Side-chain substitutions in a minibinder directed at an HxlR-type helix-turn-helix protein

A phenylalanine on a β-strand of the target, near a proline-containing loop and beside arginine-rich helices, was the most distinctive residue of the site examined here. The target was an HTH hxlR-type domain-containing protein, and the binder was a helical minibinder of 90 residues. All structures and effects on binding described below were predicted by computation, and none was measured.

Target sequence: MEDNNRDYSTNAGCPVTNTLEIIGGRWKGVILYYLTSGPKRFNELRRLVPKITTRMLTLQLRELEKHGVVHREFYEQIPPKVEYSLTEFGLTLNPIIFALRDWGERYKDEVRSVSKKNKHQTAEESTNK

Starting binder sequence: MSREEYLKKARLIFDEAEKTDDPEELINFIGDILMFSGKYSEELADALIEAVDEVVEEVDEVLARGEKVSRRARKRLLRKVGRAIEKALQ

In silico complex, binder last:
Amino acid sequence: MEDNNRDYSTNAGCPVTNTLEIIGGRWKGVILYYLTSGPKRFNELRRLVPKITTRMLTLQLRELEKHGVVHREFYEQIPPKVEYSLTEFGLTLNPIIFALRDWGERYKDEVRSVSKKNKHQTAEESTNK
Amino acid sequence: MSREEYLKKARLIFDEAEKTDDPEELINFIGDILMFSGKYSEELADALIEAVDEVVEEVDEVLARGEKVSRRARKRLLRKVGRAIEKALQ
Repeated sequence: MEDNNRDYSTNAGCPVTNTLEIIGGRWKGVILYYLTSGPKRFNELRRLVPKITTRMLTLQLRELEKHGVVHREFYEQIPPKVEYSLTEFGLTLNPIIFALRDWGERYKDEVRSVSKKNKHQTAEESTNK
Repeated sequence: MSREEYLKKARLIFDEAEKTDDPEELINFIGDILMFSGKYSEELADALIEAVDEVVEEVDEVLARGEKVSRRARKRLLRKVGRAIEKALQ
């Protein structure tokens, strides 16, 4: 009975929408993926996520921290050290993140075929002008 | 956290950032200043983003050249972030 009440009490309607509020967008899933292997420094993440600007990485980490899935630990020692890591709640996302990776790897040829078709169409449009 | 406590802890990060000539480590400290500022006040952090982005972009160019950040350069860059904090807290 309580499980049915819990189902009816969701405010977002679709639970997938709730998840995408946390992990959606171009950058958040990739950041979370690289944090699955352990804590990272700011610049390590910047180098691992191609083409992310410092502004964008900072904003993404802030949102992930606000959502409670990423933690910044400041070690008050000399010299100070700061690391970003998944929280206990953030670790519950790992199966979803790994599913995204596995799907991308399993169907990489299909994705490459779509990319080649899109680039070919653009080139033909350019020559047909 | 009080304004006084924020400033004391932020100064610790600034002090360590000034000691390093490593562009990667400097970028990490600048990111830490921004993220720590956000724990104090989201409005403060929002006010810093432009200055931080400009500073990191410049340090990124130093990194791409395989160079270190000179003492004069890191003092100037950190002052830019510090002035942004002072302005936002007025």

Each variant was made from the running best, initially the starting design, and compared with it. All substitutions were in the binder.

For the L34G variant, binding was expected to be on par with the running best's. L34, in the second helix, had rested against target T58, whereas glycine made no lasting contact. That packing appeared dispensable, and the starting design was retained.

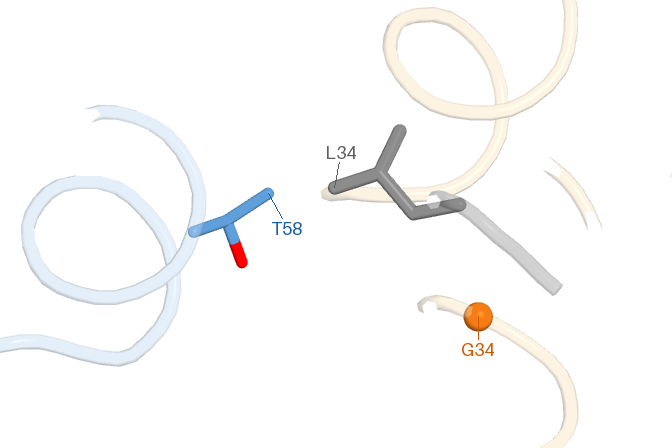
L34G beside target T58, with the old side chain in gray, the new residue in orange and the target in blue. These views use one predicted model apiece and draw its polar contacts as dashes; the text follows the consensus of the predictions, so the two can differ.

The predicted affinity of the I49Y variant was about the same as that of the running best. In the third helix, isoleucine had lain against target R55 and L59; tyrosine lay against R55 and T58 and hydrogen-bonded to R62. Gains and losses elsewhere may have offset each other, and the substitution was not kept.

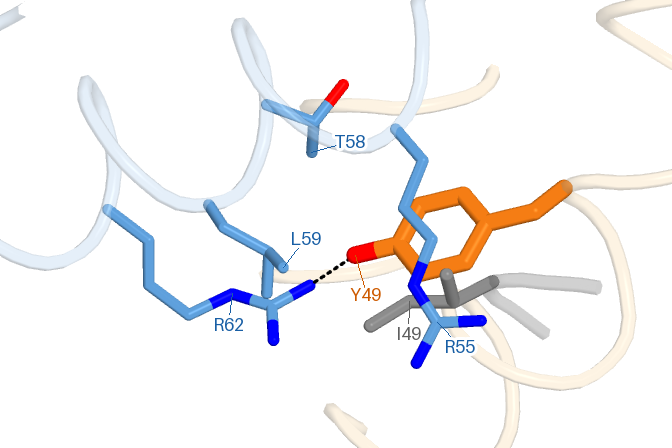
I49Y with target R55, T58, L59 and R62.

When introduced into this binder, K8R greatly improved predicted binding and was carried forward. Neither side chain at this first-helix position touched the target consistently, so direct contacts did not explain the gain. Elsewhere, binder K9 gained packing against target E76, and binder D32 gained contact with K81 and a hydrogen bond to the V82 backbone, while binder D53 and V56 lost contacts.

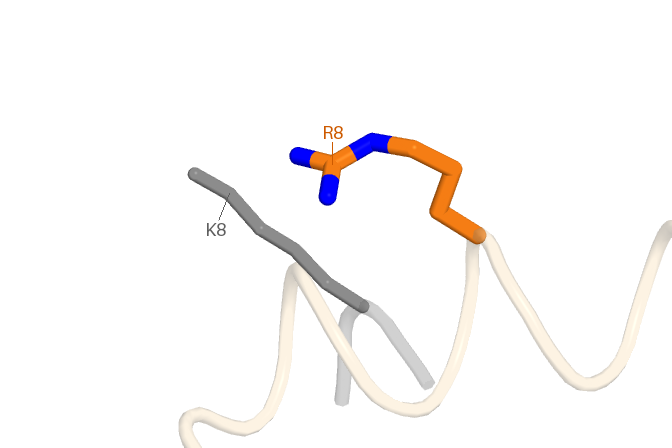
K8R, with no target residue close enough to be drawn.

Applied to the running best, D32E strongly disfavored modelled binding. In the second helix, glutamate preserved the aspartate's salt bridge to target R41 and its packing against K81 and V82, but lost the hydrogen bond to the V82 backbone. Binder K9 also lost its packing against E76. Since the charge was unchanged, the extra methylene group probably misplaced the carboxylate.

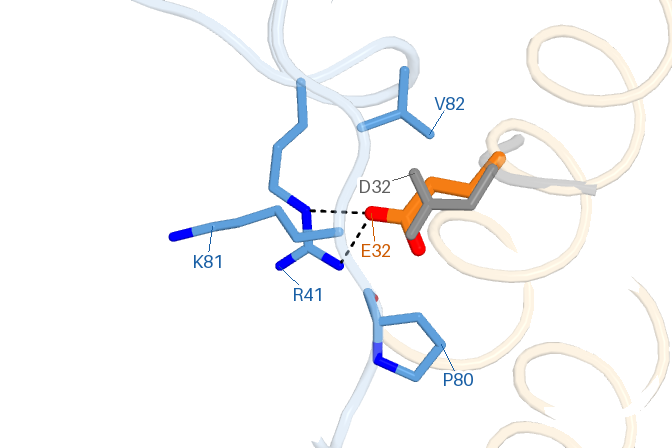
D32E with target R41, P80, K81 and V82.

The M35H variant was predicted to bind more strongly than the running best, and replaced it. Like methionine, this second-helix histidine touched target F42, T58 and Y84 and hydrogen-bonded through its backbone to R72. It gave up contact with V82 but added a hydrogen bond to Y84, while binder E24 gained one to target N43. A ring able both to pack and to pair with the tyrosine hydroxyl plausibly suited this partly polar site.

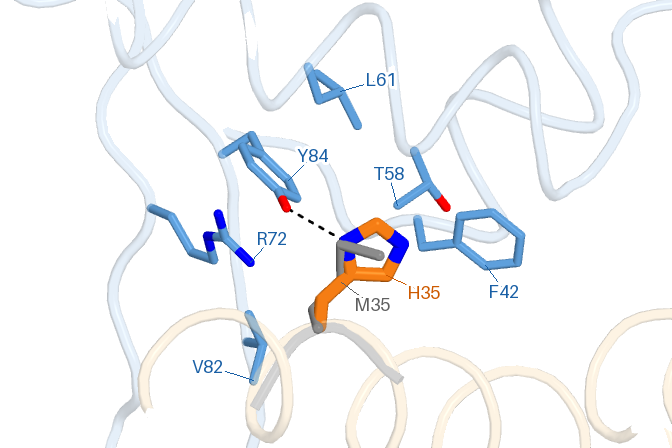
M35H among target F42, T58, R72, V82 and Y84.

For the variant combining F36M and K39M, binding was expected to be stronger than the running best's, and both second-helix substitutions were carried forward. M36 kept the phenylalanine's contact with target F74 and also reached V82. M39 settled against R72 and F74, which lysine had only grazed. Closer packing and removal of a positive charge near R72 may both have helped, but neither substitution was tested alone.

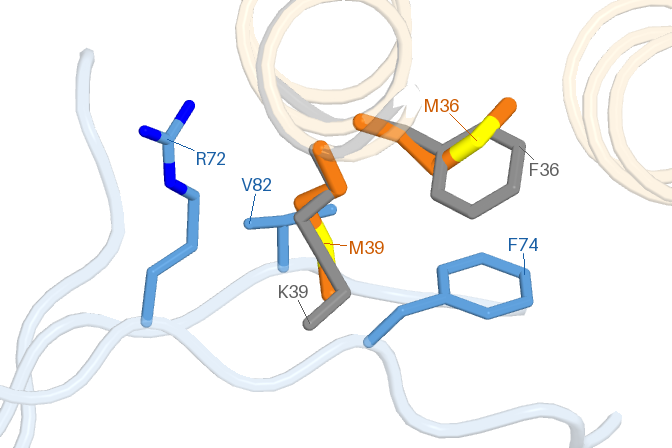
F36M and K39M with target R72, F74 and V82.

With D32F and G38A together, predicted affinity was far lower than that of the running best. The complex could not be modelled reliably, so the new contacts were unknown. Phenylalanine could not have reproduced the aspartate's polar bonds to target R41 and V82, although a methyl group at position 38, where glycine had skimmed R72, might also have contributed.

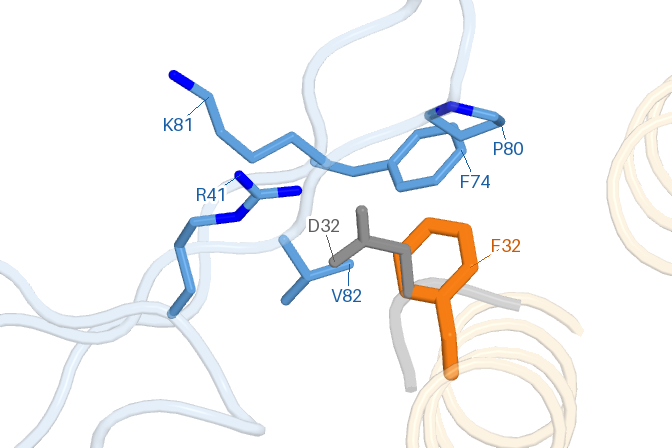
D32F with target R41, F74, P80, K81 and V82.

Introducing I49S impaired predicted binding. Isoleucine had by now been resting against target R55 and T58, whereas serine held no stable contact, and the hydrogen bond from binder E24 to target N43 disappeared. The small polar side chain presumably left this patch uncovered.

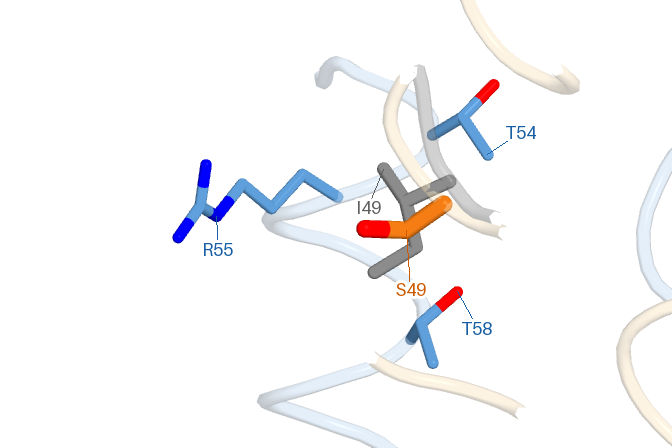
I49S with target T54, R55 and T58.

Applied to the running best, A45L was computed to disfavor binding heavily. Alanine, in the third helix, had only brushed target R62, while leucine reached T58. The added contact did not account for the decline, though the larger side chain may have crowded the interface.

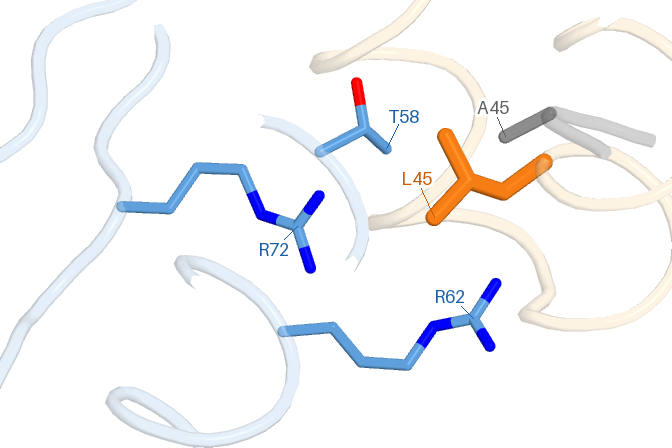
A45L with target T58, R62 and R72.

The D60E variant seemed, as modelled, to bind about as strongly as the running best, and was not adopted. Either acid at this third-helix position formed salt bridges with target R46 and R47, although the variant lost binder E24's hydrogen bond to N43. Flexible arginines could probably accommodate extra length more easily than the target backbone facing position 32.

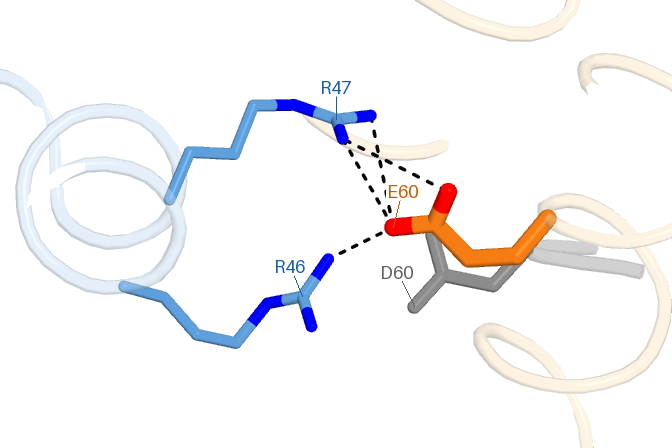
D60E with target R46 and R47.

For the variant carrying M36Q and D53R, expected binding was level with the running best's, and neither substitution was kept. Glutamine maintained contact with target F74 but not V82. Arginine, in the third helix, still lay against T54 but lacked the aspartate's hydrogen bond to it, and binder E24 lost its bond to N43. These interactions appeared to matter little, unless the substitutions compensated for each other.

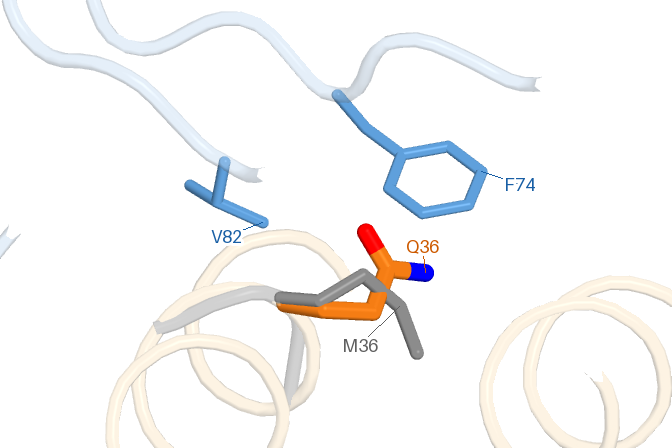
M36Q with target F74 and V82.

The computed affinity of the K9A variant roughly matched that of the running best, which stayed in place. Alanine touched target F74 from the first helix, as lysine had, and binder F29 gained contact with P80. The lysine's length and charge thus seemed unnecessary.

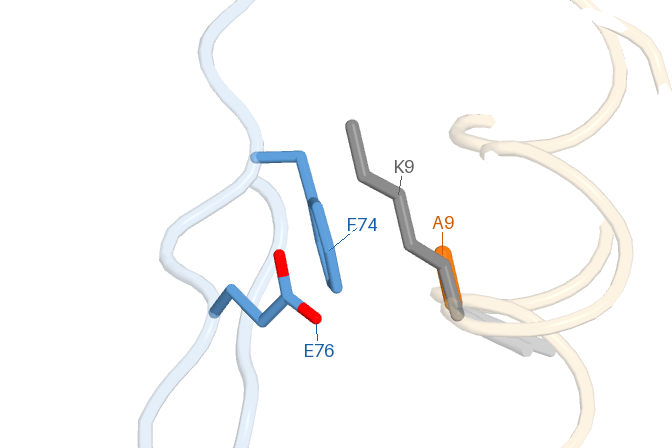
K9A with target F74 and E76.

When introduced together, D32W and I49E severely impaired predicted binding. Tryptophan lay against target F74, P80 and V82 without the aspartate's salt bridge or backbone hydrogen bond, and glutamate touched R55 but no longer T58. The binder shifted, its second helix gaining contacts with target R41, N43 and R46 as its first lost contacts with F74 and E76. Either substitution could have contributed, though the result agreed with the other replacements of D32.

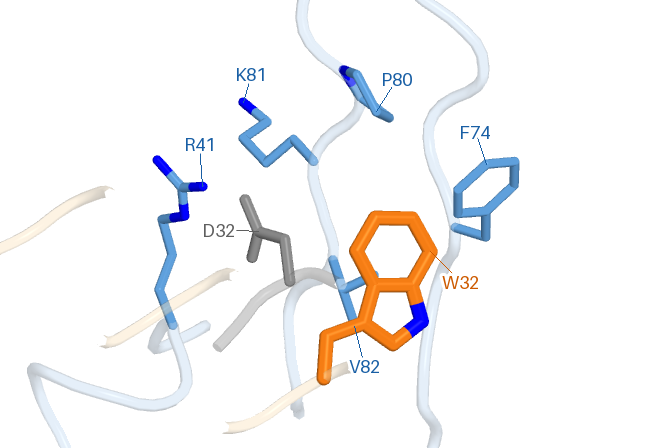
D32W with target R41, F74, P80, K81 and V82.

Applied jointly to the running best, R8S and A45Y disfavored modelled binding. In this background R8 had formed a salt bridge with target E76, which serine did not replace. Tyrosine reached much further than alanine, contacting T58, R62 and R72 and hydrogen-bonding to R72 and Y84. Binder K9 took over the bridge to E76, but binder E5 came close to that like charge, and binder I13, E16 and D32 lost packing. These disturbances may have outweighed the new bonds, but could not be assigned to one substitution.

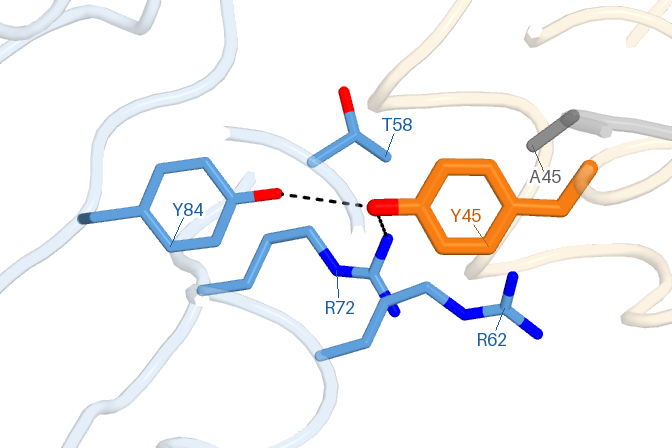
A45Y with target T58, R62, R72 and Y84.

The V56L variant was predicted to bind about as strongly as the running best, and was set aside. Leucine, in the third helix, leaned on target R46, which valine had scarcely reached. Binder F29 gained contact with P80, while binder E24 lost its hydrogen bond to N43. The extra packing brought no evident net benefit.

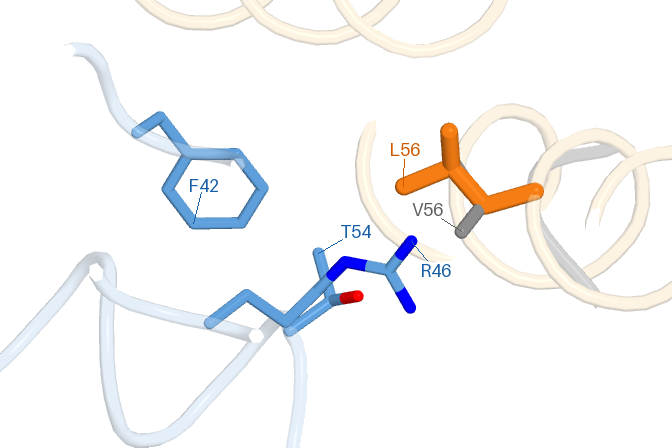
V56L with target F42, R46 and T54.

For I49Y, now made in the current running best, binding was expected to be far weaker. Like isoleucine, tyrosine touched target R55 and T58, and it again hydrogen-bonded to R62. Binder E24 lost its bond to N43, but neutral variants had lost it too, so the contacts did not explain the drop. Tolerance of this substitution apparently depended on the rest of the binder.

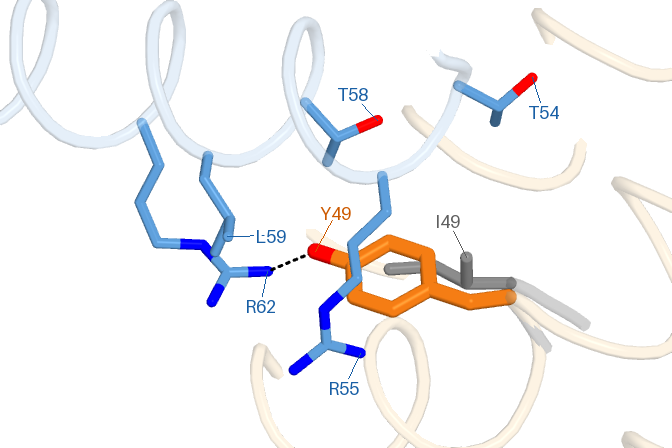
I49Y with target T54, R55, T58, L59 and R62.

The best design overall carried K8R, M35H, F36M and K39M. It was predicted to bind far better than the starting design, and its interface was modelled with confidence.

Final binder sequence: MSREEYLRKARLIFDEAEKTDDPEELINFIGDILHMSGMYSEELADALIEAVDEVVEEVDEVLARGEKVSRRARKRLLRKVGRAIEKALQ

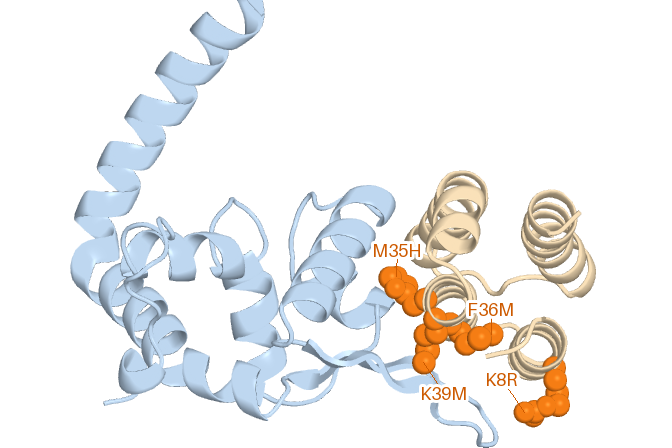
The final complex, with the target in pale blue, the binder in pale orange and the side chains that differ from the start as orange spheres.

Taken together, the predictions favored an interface centered on the binder's second helix. Position 32 called for aspartate, which paired with target R41 while hydrogen-bonding to the V82 backbone. Histidine suited position 35, facing target Y84, and methionines at 36 and 39, assessed as a pair, covered the strand surface around F74. In the first helix, arginine was preferred at 8, where it ultimately paired with target E76. In the third, the predictions favored a small residue at 45 and isoleucine at 49, against target R55 and T58. Binder acids at 24, 42, 46 and 60 complemented target R46, R47 and R62, although of these only position 60 was varied, and it accepted either acid.

Binder positions 9, 34 and 56 tolerated the substitutions tried. The predictions argued against a longer or aromatic residue at 32, bulk at 45, and serine or, in the final background, tyrosine at 49, even where the new side chain added contacts.